Side-chain swaps in a minibinder against a WGR domain-containing protein

The target is a WGR domain-containing protein, modelled with this sequence: MNLFWIKENKYYKIIFQPTLFGTMDVICAWGRIGGNLGNYKVISSKDNKDIELIIEDIKKRRKQRGYSLCS

The starting minibinder has this sequence: QLSEQEARAAARGRLGYLLIVLDPGQPASKEIQLAIDSERKARRAVAALRRRRFRVQWFQIDLGNINPAIFREAQRAARRLLKDLGLDSALQ

The two are predicted to dock like this:
Amino acid sequence: MNLFWIKENKYYKIIFQPTLFGTMDVICAWGRIGGNLGNYKVISSKDNKDIELIIEDIKKRRKQRGYSLCS
Amino acid sequence: QLSEQEARAAARGRLGYLLIVLDPGQPASKEIQLAIDSERKARRAVAALRRRRFRVQWFQIDLGNINPAIFREAQRAARRLLKDLGLDSALQ
Repeated sequence: MNLFWIKENKYYKIIFQPTLFGTMDVICAWGRIGGNLGNYKVISSKDNKDIELIIEDIKKRRKQRGYSLCS
Repeated sequence: QLSEQEARAAARGRLGYLLIVLDPGQPASKEIQLAIDSERKARRAVAALRRRRFRVQWFQIDLGNINPAIFREAQRAARRLLKDLGLDSALQ
């Protein structure tokens, strides 16, 4: 379940990616809409509770920084 | 089956390109993840898809940071989509 935020000409996106071992990585990507290569980071998770905490932190930060959720 | 550590170590330092593509007018749930292992080919594919009005976000990723099976699956998706659109010359 991907999440996507926009603020003006900037985007922030979350991509969920299963690992080989049944856990989930959270890929965070950001950049300019219609722009060149974006930036990324990967947050590893160990279980669903960890993922929920990671997502809630990201939602709070994006809202605080004025992004609008579009997904 | 290789361990997660071994798989990532074998791929560390090799670069890939993820393209997140959405047909205009489709909901975000219809996003397609594509992968290409060359920056030149990825840049061409991004430009070609954008000319066809697709929304595209793309970024470079170290292949040690992505599940190799997922990357390969996304590469197959890239070949399929670009061929279906008549844009597979971007991968040559």

All structures and binding outcomes described here are computed predictions, not measurements.

With F59H, the first candidate is predicted to grip the target far worse than its parent, the starting design. F59, on the binder's third strand, rests against target residues I15, I27, A29, G38 and Y40. With histidine there, the binder cannot be placed reliably, which suggests that this largely nonpolar patch is poorly served by a smaller, more polar ring.

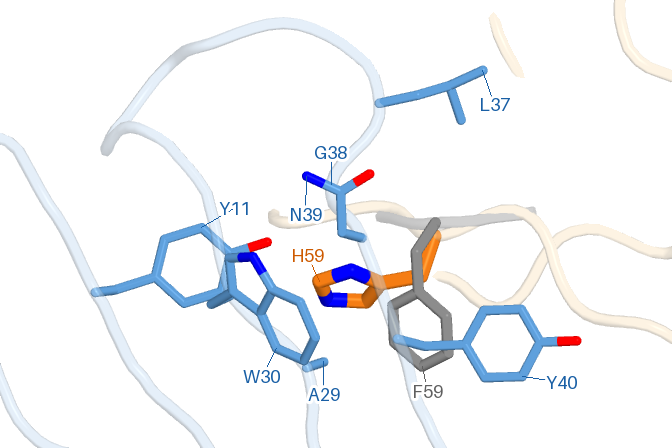
F59H overlaid on the parent's pose, with the old side chain gray, the new one orange and target residues, including A29, G38 and Y40, blue. Throughout, dashed lines are the polar contacts of just the one model drawn; the description keeps to bonds found in a majority of the models.

The I20D candidate falls far short of the parent in predicted binding. I20, on the binder's first strand, lies against target K13 and I15, whereas the aspartate variant has no dependable binding arrangement. Although aspartate could in principle pair with lysine, losing nonpolar contact and partly burying a charge probably cost more.

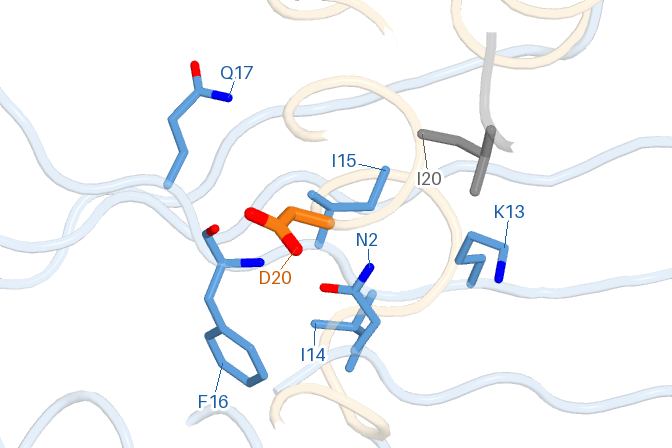
I20D overlaid on the parent's pose, near target K13, I15 and Q17.

When R43L is introduced, modelled binding is greatly weakened. R43, on the binder's second helix, hydrogen bonds to target N36, and with leucine the binder's placement becomes uncertain. Leucine's side chain cannot make that bond, so the loss of a long, charged donor is a plausible cause.

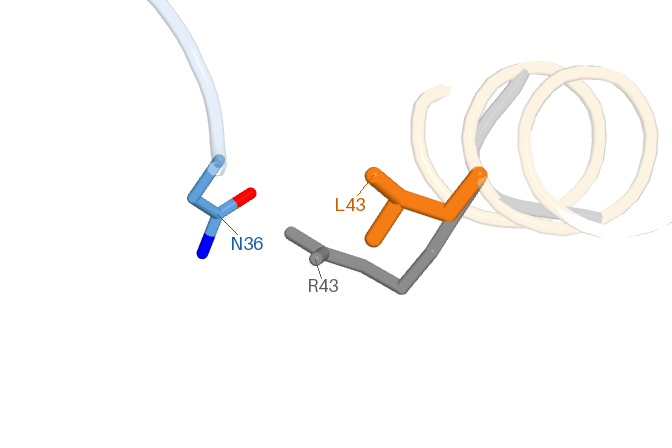
R43L overlaid on the parent's pose, beside target N36.

N67F is expected to strengthen the complex greatly. In the loop after the binder's third strand, N67 hydrogen bonds to the backbone of target P18 and touches L20. F67 instead lies along target Q17, P18 and T19, and bonds to Q17 through its own backbone. The whole binder also shifts: its I20 trades target I15 for F4 and Y11, its L22 reaches target F4, and its E4 and R55 leave target F21 and F4, respectively. The gain may owe as much to this reseating as to the ring. This candidate becomes the parent.

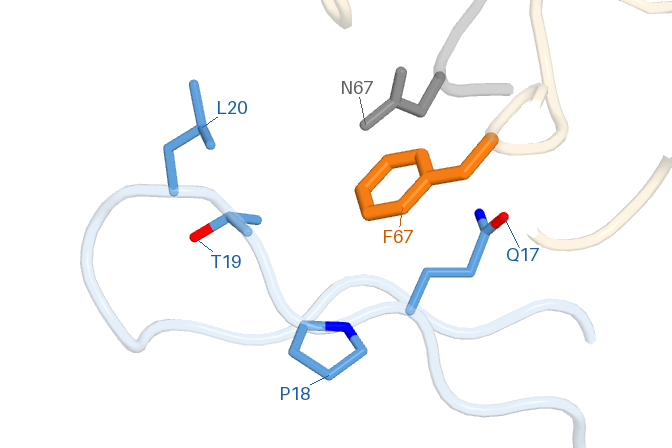
N67F with target Q17, P18, T19 and L20.

With E31I, the binder is predicted to hold the target far less well. E31, in a binder loop, touches target F4 and forms a salt bridge with K13, while isoleucine keeps only the F4 contact. Either the missing charge pair or the branched, nonpolar replacement could be responsible, and this swap alone cannot separate them.

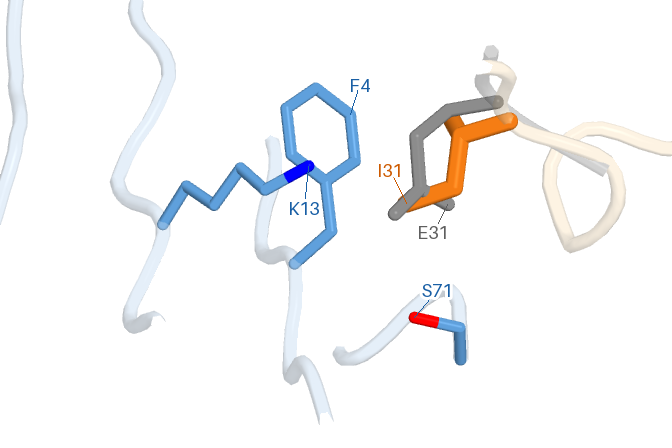
E31I with target F4, K13 and S71.

The I70L candidate is computed to underperform the parent by a wide margin. Both isomers, on the binder's third helix, contact target Q17. Elsewhere, binder I20 loses target F4 and Y11 and binder L22 loses F4, while binder E4, Q5 and W58 gain contacts with target L20, F21 and N36, respectively. Moving a side-chain branch seems to tilt the binder into a less favorable fit.

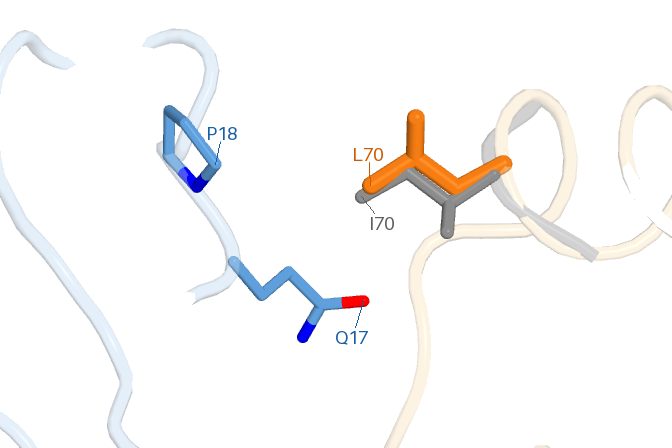
I70L near target Q17 and P18, with the parent overlaid on the candidate's pose.

Introducing Q33S leaves predicted binding essentially unchanged. At this position on the binder's second strand, glutamine and serine both hydrogen bond to target K13, so the shorter polar side chain appears to do the same job. The parent retains Q33.

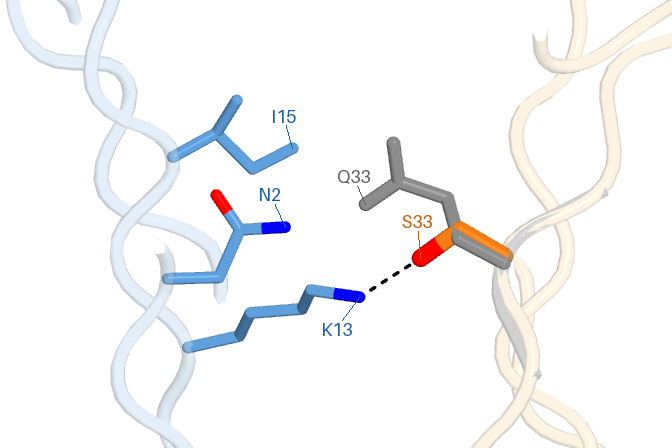
Q33S with target N2, K13 and I15.

I20M is expected to weaken the complex severely. Binder I20 now nestles against target F4, Y11 and K13, but methionine keeps only K13. Binder L22 and E31 also lose target F4, and binder Q33 loses its bond to K13, though other contacts appear along the third strand. Together with I20D, this suggests that the site needs isoleucine's compact, branched shape as well as its nonpolar character.

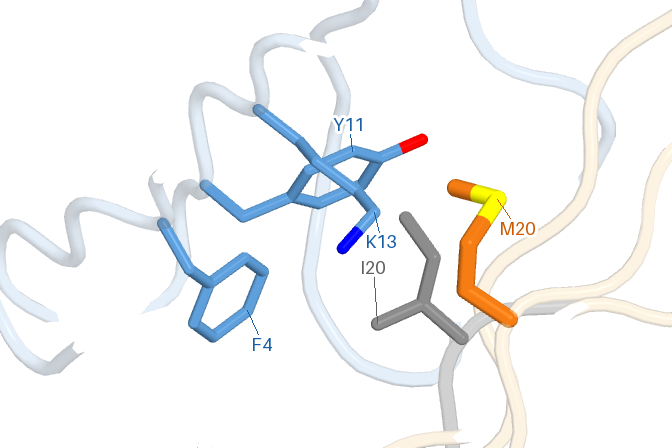
I20M with target F4, Y11 and K13.

With R50Y, the modelled grip on the target is far poorer. R50, on the binder's second helix, lies against target G34 and hydrogen bonds to the backbone of G34 and G35. The tyrosine variant yields no trustworthy complex. A glycine-rich loop offers mainly backbone groups, which flexible arginine probably engages more readily than a rigid phenol ring can.

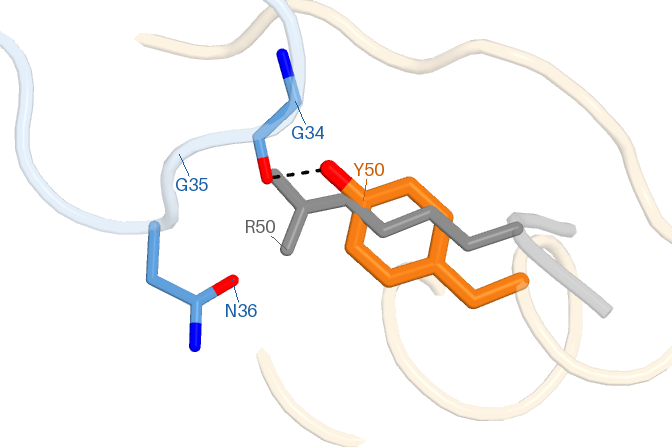
R50Y with target G34, G35 and N36.

The I61A candidate trails the parent badly in predicted binding. I61, on the binder's third strand, fits against target I27 and Y40, and with alanine the binding mode is unresolved. A lone methyl group is probably too short to fill the space against these hydrophobic partners.

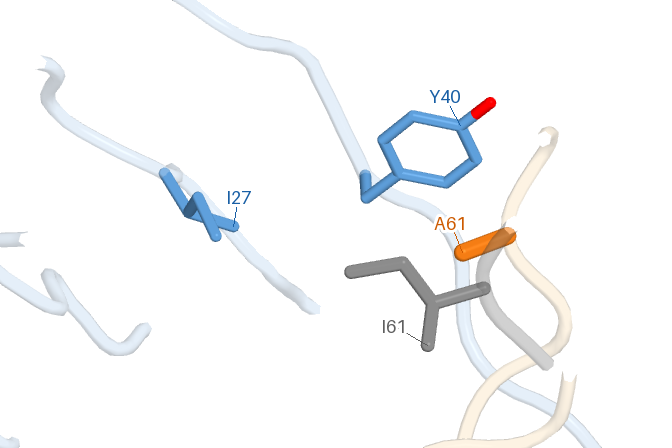
I61A with target I27 and Y40.

When Q57G is introduced, predicted binding improves. Q57, on the binder's third strand, presses against target Y11 and I33, whereas glycine only grazes Y11, R32, I33 and G34. The neighboring binder residue W58 gains a hydrogen bond to the backbone of target G35. Removing the side chain may relieve crowding or let the strand settle against this loop. The swap joins N67F in the new parent.

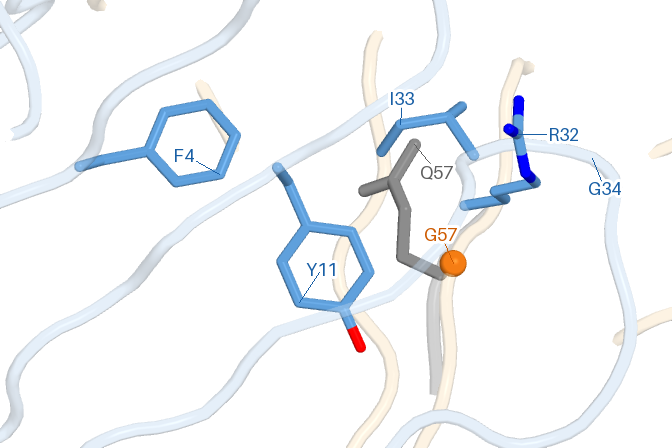
Q57G with target Y11, R32, I33 and G34.

W58F is expected to leave the complex about as stable as before. On the binder's third strand, phenylalanine preserves the contact with target L37 and the backbone pairing with G38. It gives up the bond to target G35 but touches N36, to which binder R43 now hydrogen bonds. These changes may offset one another, and the parent keeps W58.

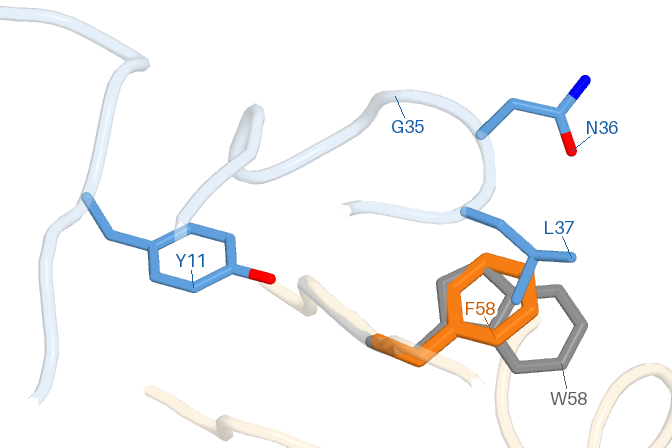
W58F with target Y11, G35, N36 and L37.

With I66H, the binder is predicted to grip far more weakly. Binder loop residue I66 leans on target I27, and histidine exchanges this for a bond from its backbone to target Q17. Binder N65 loses its hydrogen bonds to target Q17 and Y40, along with its packing against Y40. A new contact between binder E4 and target F21 appears not to compensate, suggesting that isoleucine anchors the loop.

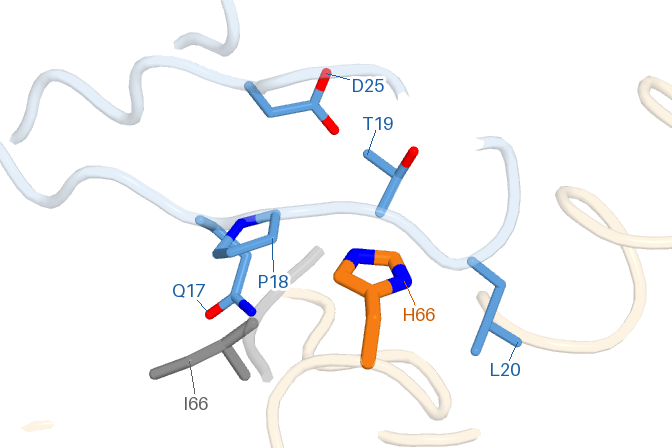
I66H near target Q17, P18 and D25, with the parent overlaid on the candidate's pose.

The E31A candidate is computed to perform like the parent, which retains E31. Alanine in this binder loop still touches target F4 but has no salt bridge to K13. The bridge therefore looks dispensable, and the penalty for E31I more likely reflects isoleucine's bulk or branching, although the two swaps are made in different parents.

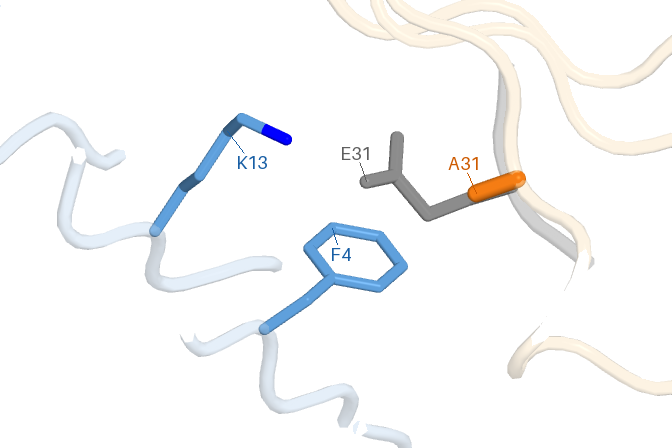
E31A with target F4 and K13.

Introducing D62L sharply weakens predicted binding. D62, on the binder's third strand, hydrogen bonds through its backbone to target Y40, and the leucine variant cannot be positioned with confidence. Since leucine has the same backbone groups, that contact does not explain the result. Aspartate might instead help shape the adjoining loop.

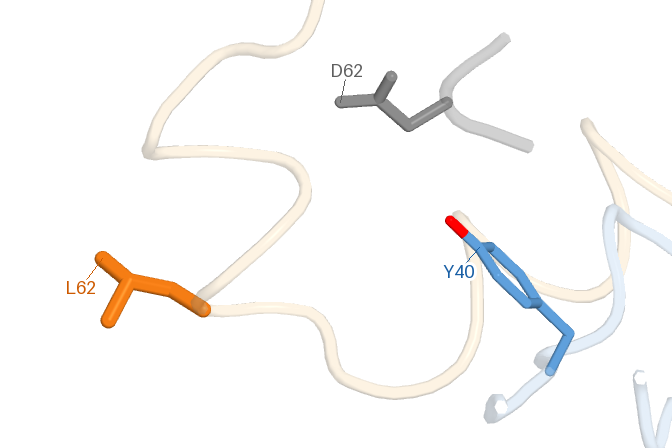
D62L overlaid on the parent's pose, beside target Y40.

F67R is expected to make little difference to the complex. Arginine in the binder loop keeps both the backbone hydrogen bond and the close contact with target Q17, while giving up P18 and T19. The aromatic ring thus seems unnecessary for the advantage over asparagine. F67 stays in the parent.

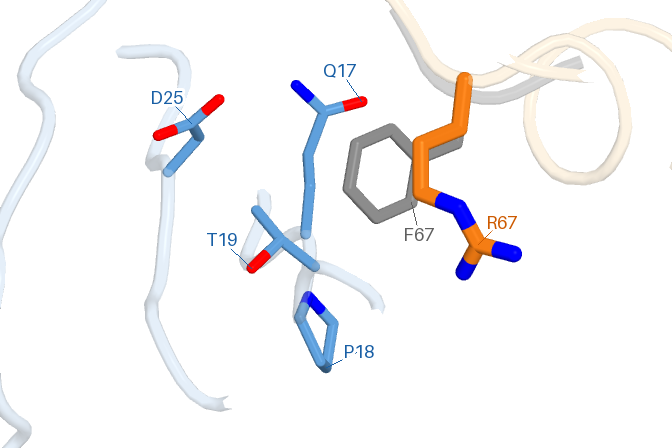
F67R with target Q17, P18, T19 and D25.

With R8K, the predicted grip is about the same. On the binder's first helix, either side chain forms a salt bridge with target D25, consistent with one positive group standing in for another. The swap is not carried forward.

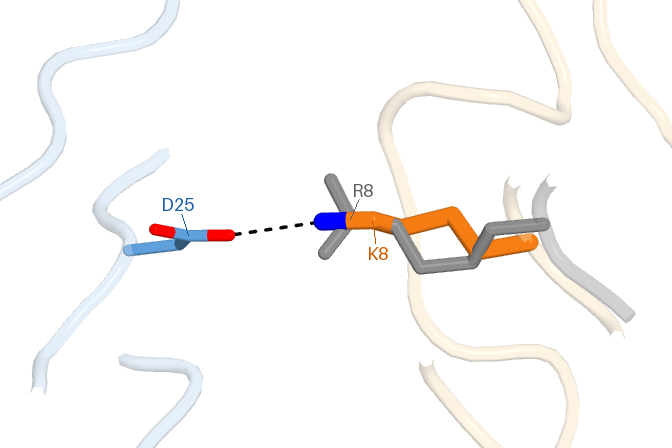
R8K with target D25.

The F67T candidate roughly matches the parent in modelled binding and is not retained. Threonine loses target P18 and T19 but stays against Q17, adding a side-chain hydrogen bond to the backbone one. Binder E4 and Q5 reach target L20, while the bridge from binder R8 to target D25 disappears. Phenylalanine, arginine and threonine all engage target Q17 where the original asparagine does not, which may account for their similar standing.

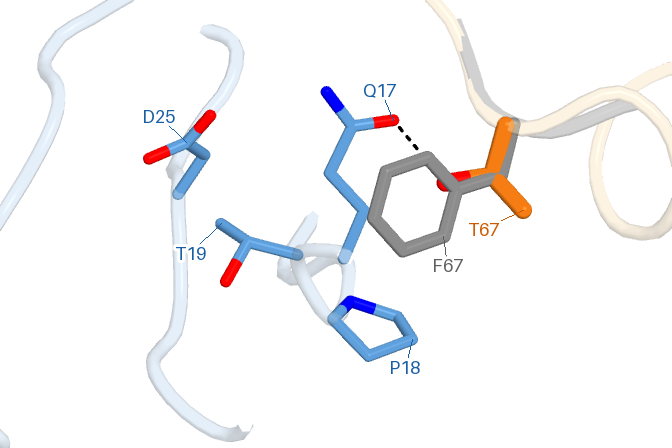
F67T with target Q17, P18, T19 and D25.

The best design overall carries N67F and Q57G, has a confidently modelled interface and is predicted to bind far better than the start: QLSEQEARAAARGRLGYLLIVLDPGQPASKEIQLAIDSERKARRAVAALRRRRFRVGWFQIDLGNIFPAIFREAQRAARRLLKDLGLDSALQ

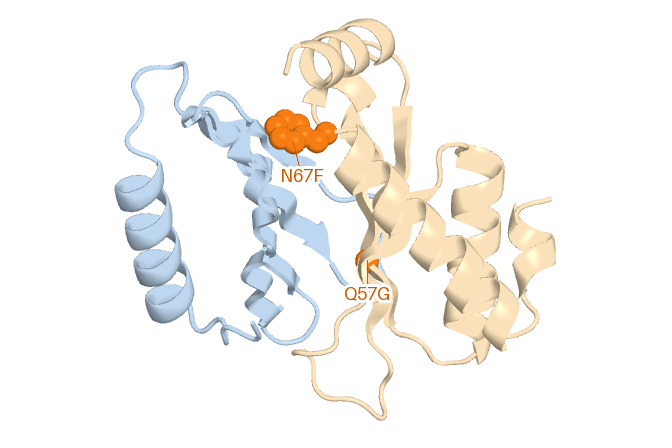
The final complex, with the target pale blue, the binder pale orange and the side chains that differ from the start as orange spheres.

For this target, the predictions favor a binder whose third strand pairs with the backbone at target G34 and G38 and presents substantial nonpolar side chains to I27, A29 and Y40. Binder F59 and I61, with I66 in the following loop, supply that surface. Position 58 accepts tryptophan or phenylalanine, and glycine is preferred to glutamine at 57. Isoleucine is favored at binder position 20, against target F4, Y11 and K13, and at 70, against target I15 and Q17. Binder position 67 accommodates varied chemistry, apparently provided that it engages target Q17.

Among the binder's polar residues, the predictions favor keeping arginine at 43 and 50, near the target loop from G34 to N36, and aspartate at 62. There is more freedom at binder positions 8, 31 and 33, which tolerate lysine, alanine and serine, respectively. The predictions disfavor polar or undersized replacements at the hydrophobic anchors, isoleucine at 31, and even the seemingly conservative changes of shape to methionine at 20 and leucine at 70.